What a nanobody needs to bind Acidianus DNA polymerase subunit beta

A phenylalanine on a helix of Acidianus DNA polymerase subunit beta stands out at this site, with several nanobody side chains gathered around it. Nearby lie a strand, a hydrophobic patch and several acidic residues. All structures here are computed, as is the direction of every change in binding, and no measurement has confirmed them.

Target: MAEDLIRRLEELVSKYDFMFSDFVEKYKTEFPKSTLILFGSRGRGTNRPSSDFDLLSIFERVEDRFLLASKILSLSPFLPIDIIVITKDELKERIIMQMLKEGCKSVYDGLSLNLCK

Starting nanobody: QVQLQESGGGLVQAGGSLKLSCTASGLTFSISDMGWFRQIARKKREFVASIISSDGSTNYLDSVKGRFIISRDDAKNTLYLQMNSLKPEDTAVYYCAADVPLSPSTTRLSRHYWGQGTQVTVSS

Co-folded model of the target and the binder:
């Protein structure tokens, strides 16, 4: 029981690491003029192996937020991603600033925003 | 925790109909924009239909317009897709998606979620 759980968790960590790296490479290719931020527990480094990937995707302009978020998620349909899509101007929103202040990592910085140190 | 669960998929003959359901929990359904996407084998997921919470307006992929009808029942926290005049080209895994506002006061900013998907197979 405990050995099976430990083995299952280790396999999950390895699988997610590979899937996330693959997702990021596809993201950079499809959305080069954007910035992608990992926040939440994974951004703080306090996550469990099964934790979602909380992502903030930043663009200069967004015409259809629902469709864009869906296109991003389609790059890795089985990875547990929660995504928020915003414009650069929306970085000033209080709720966004608070999320970043709690801890984050810049995964791809095509807009050169230099967030998350 | 937000969960979206699709149901109603299956095998159907060309020209037939299916109605998909998506039950939502862990979110405020009435203020969430909802939609359907599909993944056809060896292709990227594509938008199928959406319904906007604020005014009920709908959008459809051109190839399904007139054949598919999106609707919602806020009392049941359920999204529907009525699929009529089905074609073999409609064979796909169909996914429910939701844009859930970060807070009631910031409905323009939302977090996007997917369901697990339901298989629809249309035989000729």
């Amino acid at each position: 029981m405990a050995e099976d759980l430990i083995r299952r968790l280790e396999e999950l960590v390895s699988k997610y690491d590979f899937m996330f790296s693959d997702f990021v490479e596809k993201y950079k290719t499809e959305f080069p003029k954007s910035t992608l931020i990992l926040f939440g527990s994974r951004g703080r480094g306090t996550n469990r192996p099964s934790s979602d990937f909380d992502l903030l995707s930043i663009f200069e302009r967004v015409e259809d937020r629902f469709l864009l978020a869906s296109k991003i998620l389609s790059l890795s349909p089985f990875l547990p991603i929660d995504i928020i899509v915003i414009t650069k101007d929306e970085l000033k929103e209080r709720i966004i600033m608070q999320m970043l202040k709690e801890g984050c990592k810049s995964v791809y910085d095509g807009l050169s925003l230099n967030l998350c140190k | 925790q937000v969960q979206l669960q699709e149901s109603g998929g299956g095998l159907v003959q060309a020209g037939g109909s299916l109605k998909l359901s998506c039950t939502a929990s862990g979110l405020t359904f009435s203020i969430s924009d909802m939609g359907w996407f599909r993944q056809i084998a060896r292709k990227k997921r594509e938008f199928v239909a959406s319904i906007i919470s604020s005014d009920g307006s709908t959008n459809y992929l051109d190839s399904v317009k007139g054949r598919f009808i999106i609707s919602r029942d806020d009392a049941k926290n359920t999204l529907y897709l009525q699929m009529n005049s089905l074609k073999p080209e409609d064979t796909a895994v169909y996914y429910c998606a939701a844009d859930v506002p970060l807070s009631p006061s910031t409905t323009r900013l939302s977090r996007h979620y997917w369901g697990q998907g339901t298989q629809v197979t249309v035989s000729s």

Numbering is sequential along each chain and follows no antibody scheme. The phenylalanine is the target's F66. The binder's framework residues F37, R45, F47 and W114 cover its helix and the loop residue P77, while CDR3 reaches across to the strand at D82 to I84 and on to E90 and E93. Each round mutates the binder and is compared with the parent sequence, the best design so far.

1. Problem: In CDR3, L102 packs against the target's I84, I95 and M99, R108 pairs with E90 and E93, and S110 grazes the strand. What follows from L102F, R108D and S110Y? Solution: Predicted binding is reduced, and no reliable pose emerges. An aspartate facing two glutamates may be repelled, and the new rings may crowd the site, but these effects cannot be separated.

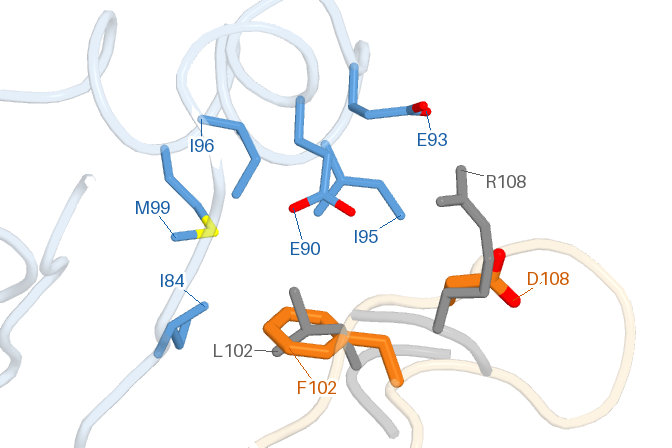
L102F and R108D near the target's I84, E90, E93, I95 and M99, with old side chains gray, new ones orange and target residues blue. In every panel, a dashed line is a polar contact in that particular model; the text goes by what most predictions agree on, which may be fewer bonds.

2. Problem: At the base of CDR3, A97 rests on the target's F66 and A98 brushes it. R111 forms a salt bridge with D54 and lies against D82 and I84. How does A97P with A98G and R111Y fare? Solution: The variant is a poorer predicted binder, with an uncertain placement. Tyrosine cannot supply arginine's charge, and the proline and glycine may reshape the loop's base.

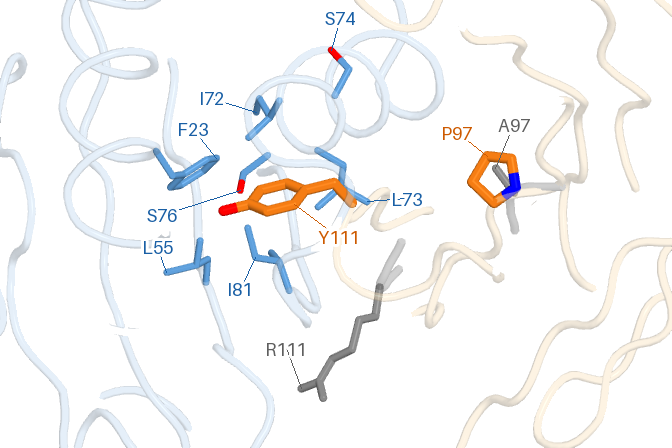
R111Y and A97P laid onto the parent's pose, with the target's F23, L55, L73, S74 and I81.

3. Problem: Y113 in CDR3 lies against the target's D82. What does Y113G do? Solution: The predicted effect is negative, and the complex cannot be modelled with confidence. Glycine removes the ring and frees the backbone, so tyrosine probably provides packing, support for the loop, or both.

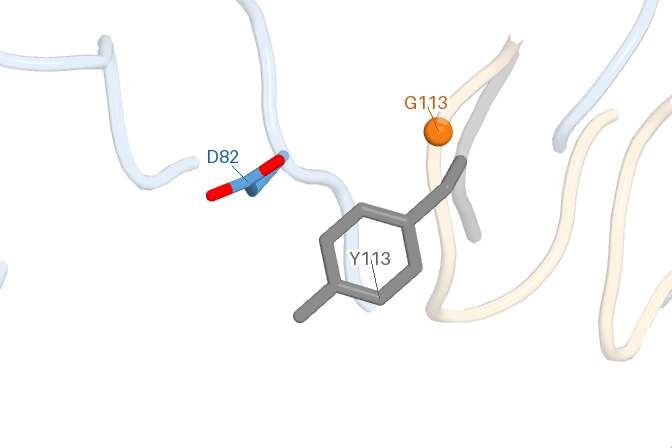
Y113G laid onto the parent's pose, beside the target's D82.

4. Problem: D33 in CDR1 only skims the target's F66. In CDR3, L109 packs against E90 and E93, and S110 grazes R65 and the strand. What comes of D33R, L109V and S110A? Solution: Predicted binding is greatly improved, and this becomes the parent sequence. R33 forms a salt bridge with the target's D64 and packs against F66. V109 meets I86, E90 and I96, while A110 stays marginal. Turning a negative charge near D64 into a positive one is a plausible cause, though no mutation is tested alone.

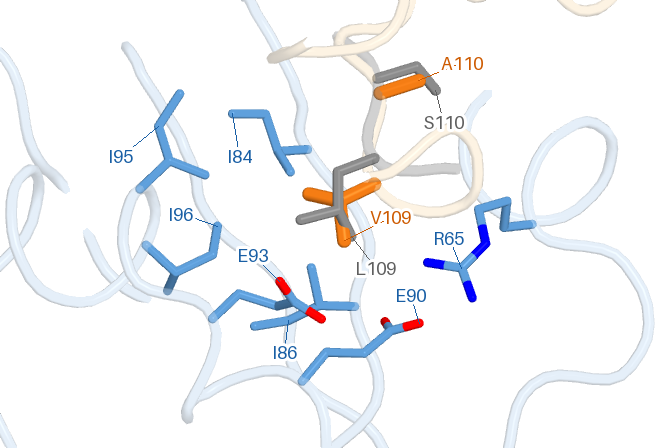
L109V and S110A among the target's R65, I84, I86, E90, E93 and I96.

5. Problem: H112 in CDR3 touches the target's F66, A69 and I83, hydrogen-bonds to S70 and makes a backbone-to-backbone hydrogen bond with I83. Does H112M help or hurt? Solution: It scores below the parent in predicted binding. Methionine packs against F66, A69 and S70, but both hydrogen bonds disappear, and the binder's R45 leaves S74. Histidine's compact, polar ring may hold the loop in position to pair with the strand.

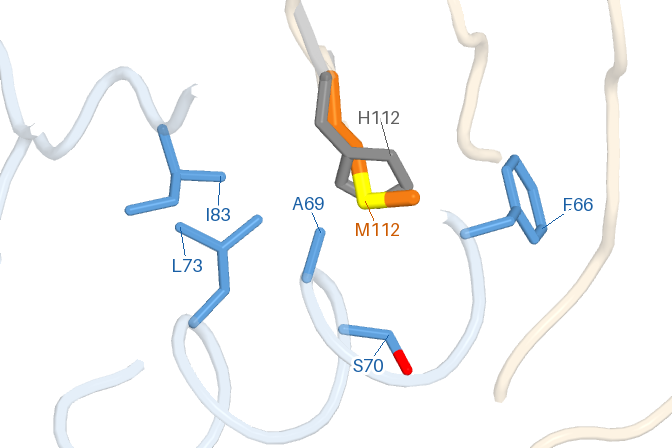
H112M beside the target's F66, A69, S70, L73 and I83.

6. Problem: S50 in CDR2 makes only glancing contact with the target's F66. What is the effect of S50Q? Solution: Predicted binding is reduced. Glutamine reaches F66 no better, so the contacts leave this unexplained. A longer side chain may simply fit poorly here.

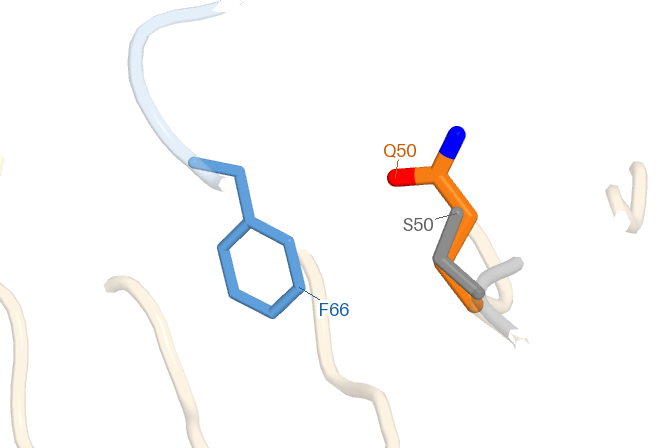
S50Q near the target's F66.

7. Problem: The binder's S50 borders the target's F66, L102 lies on I84 and I95, and H112 links the helix to I83. How do S50L, L102I and H112I perform together? Solution: The predicted effect is strongly negative, with no dependable pose. Positions 50 and 112 have each fared worse with a single substitution, so either may contribute. Isoleucine's branching close to the backbone could also distort CDR3.

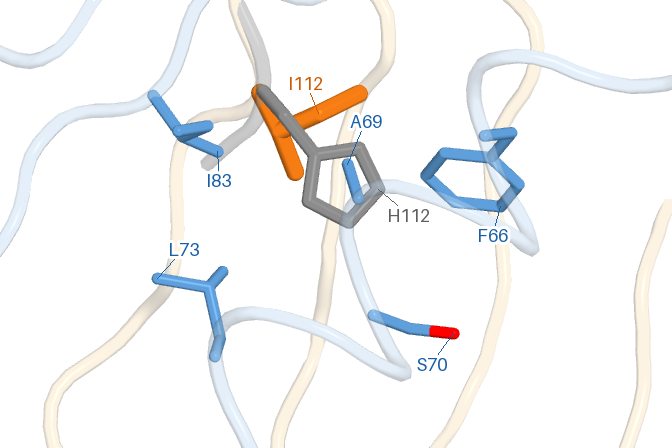
H112I with the target's F66, A69, S70, L73 and I83.

8. Problem: V109 in CDR3 packs against the target's I86, E90 and I96. What happens with V109T? Solution: Predicted binding is about unchanged, and the parent is kept. Threonine retains only the I86 contact, and a salt bridge from the binder's K44 to the target's E30 also goes. Threonine's valine-like shape may suffice, and the lost contacts seem to matter little.

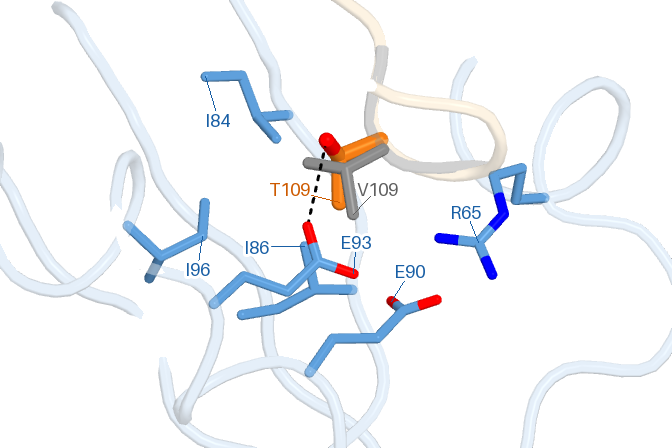
V109T near the target's I86, E90 and I96.

9. Problem: The binder's L102 covers the target's I84 and I95. R108 pairs with E90 and makes a backbone hydrogen bond to R65, whose like charge is close by. What do L102H and R108Y bring? Solution: This is a poorer predicted binder. H102 touches I95 and M99, and Y108 packs against E90 and E93, hydrogen-bonding to E93. Elsewhere, the binder's R111 gains a salt bridge with D82, but K44, R45 and V109 lose contacts. Giving up the E90 ion pair and putting a polar ring on a hydrophobic patch may outweigh the gains.

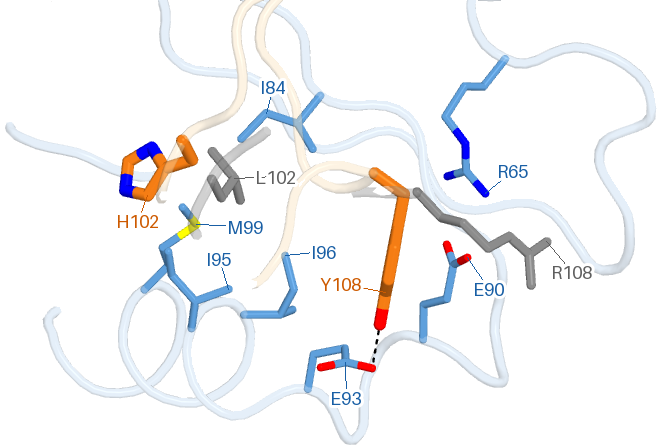
R108Y and L102H near the target's R65, E90, E93, I95 and M99.

10. Problem: The binder's R33 engages the target's D64 and F66, while L102 sits on I84 and I95. What results from R33M with L102Q? Solution: Predicted binding is reduced. M33 keeps the F66 packing without the salt bridge, Q102 hardly reaches the hydrophobic patch, and the framework residues F37, K44 and R45 lose contacts. The missing charge and the looser packing are both plausible causes.

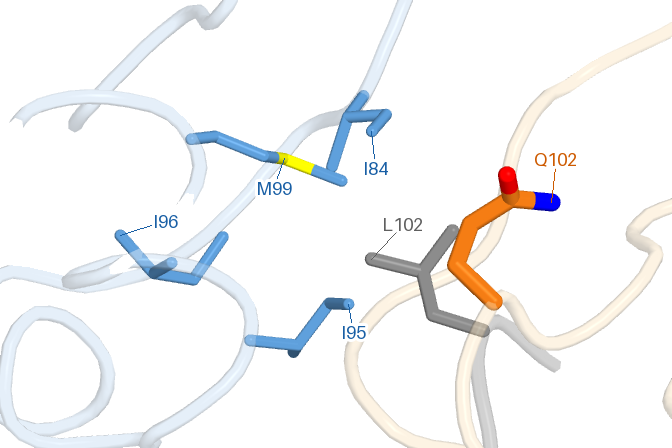
L102Q facing the target's I84, I95, I96 and M99.

11. Problem: R33 in CDR1 and D99 in CDR3 both pack against the target's F66, and R33 also pairs with D64. How does R33H with D99F compare? Solution: It scores far below the parent in predicted binding and yields no trustworthy pose. Histidine is shorter than arginine and mostly neutral, so it probably cannot keep the ion pair, and two new rings may crowd F66.

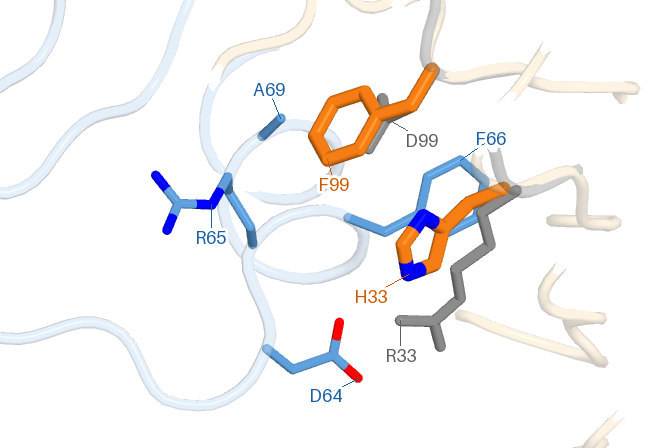
D99F and R33H near the target's D64, R65, F66 and A69.

12. Problem: The binder's S50 lies at the fringe of the target's F66. What does S50E change? Solution: The predicted effect is negative, although contact with F66 remains just as faint. The target's nearby D64 might repel glutamate, but neutral glutamine also fares worse, making size the more economical explanation.

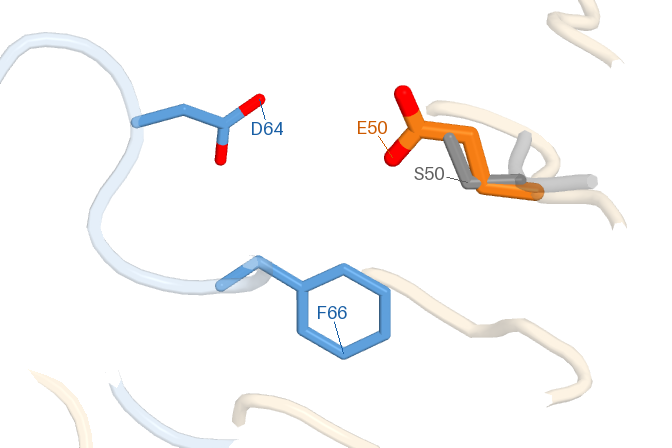
S50E near the target's D64 and F66.

13. Problem: The binder's L102 meets the target's I84 and I95, and H112 hydrogen-bonds to S70 and the I83 backbone. What is the outcome of L102P with H112T? Solution: Predicted binding is sharply reduced, and the binding mode becomes uncertain. Proline constrains the backbone and threonine lacks histidine's reach, so both of these CDR3 footholds may be disturbed.

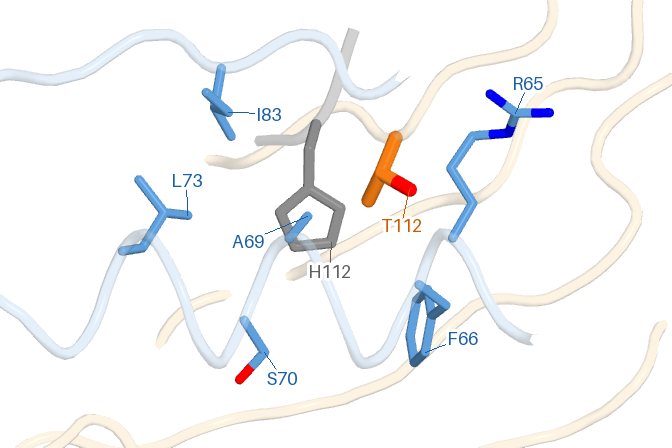
H112T among the target's R65, F66, A69, S70 and I83.

14. Problem: In CDR3, D99 touches the target's F66, R108 pairs with E90, and R111 pairs with D54 while resting on I84. Where do D99N, R108Q and R111W lead? Solution: The variant is a much poorer predicted binder and has no convincing pose. Removing two positive charges that face acidic residues is a likely reason, though tryptophan's bulk or the change at 99 could contribute.

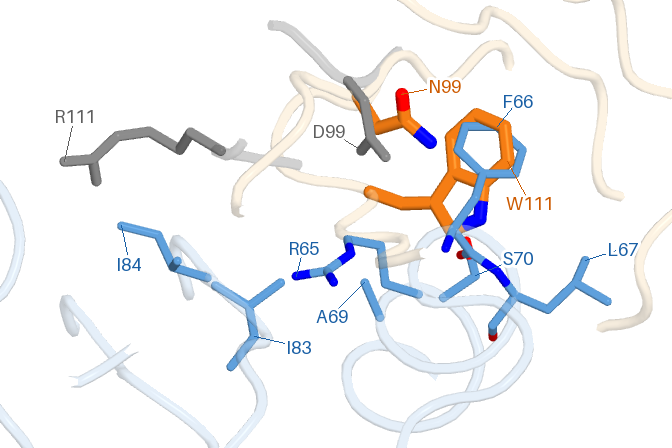
R111W and D99N laid onto the parent's pose, with the target's R65, F66, S70, I83 and I84.

15. Problem: M34 in CDR1 scarcely contacts the target's F66, and V109 packs against I86, E90 and I96. What do M34W and V109L do? Solution: Predicted binding is improved, and both mutations enter the parent sequence. L109, the starting residue restored, packs against E90, E93 and I96. The binder's R108 regains a salt bridge with E93, while H112 loses its packing on I83. W34 still only brushes F66, so any effect it has may be internal to the nanobody. Neither mutation can be credited alone.

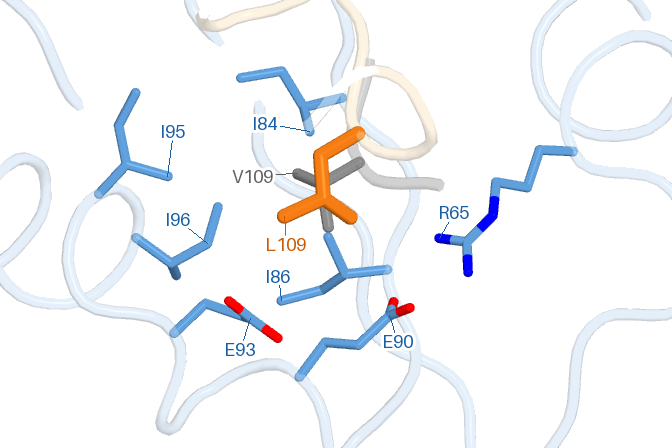
V109L near the target's I86, E90, E93 and I96.

16. Problem: D99 in CDR3 packs against the target's F66. What follows from D99G? Solution: The predicted effect is positive, and the mutation is kept. Glycine has little contact with F66, and the binder's H112 lets go of S70. However, R111 gains packing and a salt bridge with D82, and R45 packs against P77. Removing the side chain may let CDR3 settle more favorably, an option that asparagine and phenylalanine would not offer.

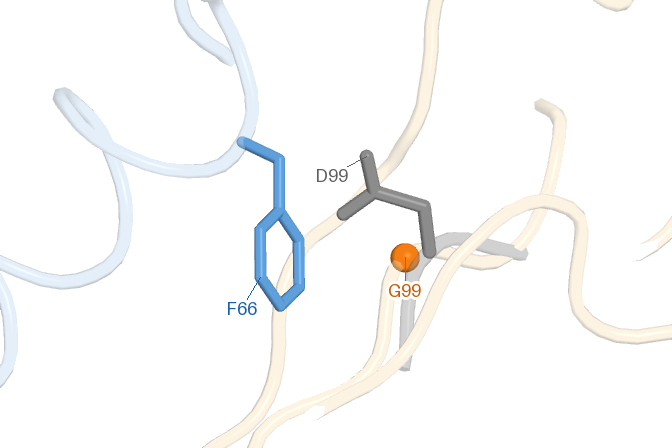
D99G beside the target's F66.

The best design is that of round 16. It carries D33R, M34W, D99G and S110A, has a confidently modelled interface, and is a far better predicted binder than the start.

Final nanobody: QVQLQESGGGLVQAGGSLKLSCTASGLTFSISRWGWFRQIARKKREFVASIISSDGSTNYLDSVKGRFIISRDDAKNTLYLQMNSLKPEDTAVYYCAAGVPLSPSTTRLARHYWGQGTQVTVSS

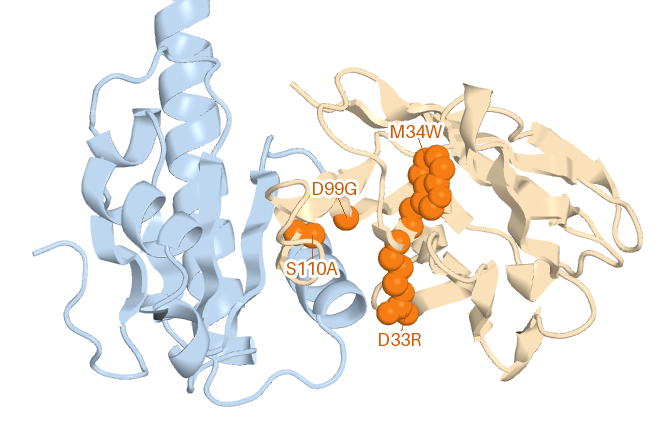
The final complex, with the target pale blue, the binder pale orange and side chains that differ from the start as orange spheres.

The predictions favor a binder that covers the target's F66 helix with the hydrophobic F37, F47, A97 and W114, while R45 and Y95 meet P77. They favor arginines facing the target's acids: R33 at D64, R108 at E90 and E93, and R111 at D54 and D82. These arginines, like the leucine at 102 on I84 and I95, are supported only by combined mutations.

Single mutations give firmer guidance. The models prefer histidine at 112, paired through its backbone with the target's I83, tyrosine at 113 against D82, a small serine at 50 and glycine at 99. Position 109 is more tolerant, accepting valine or threonine about equally, with leucine in the best design. The predictions argue against enlarging position 50, replacing H112, stripping the ring from 113, putting polar residues at 102, or removing the positive charges that face this acidic surface.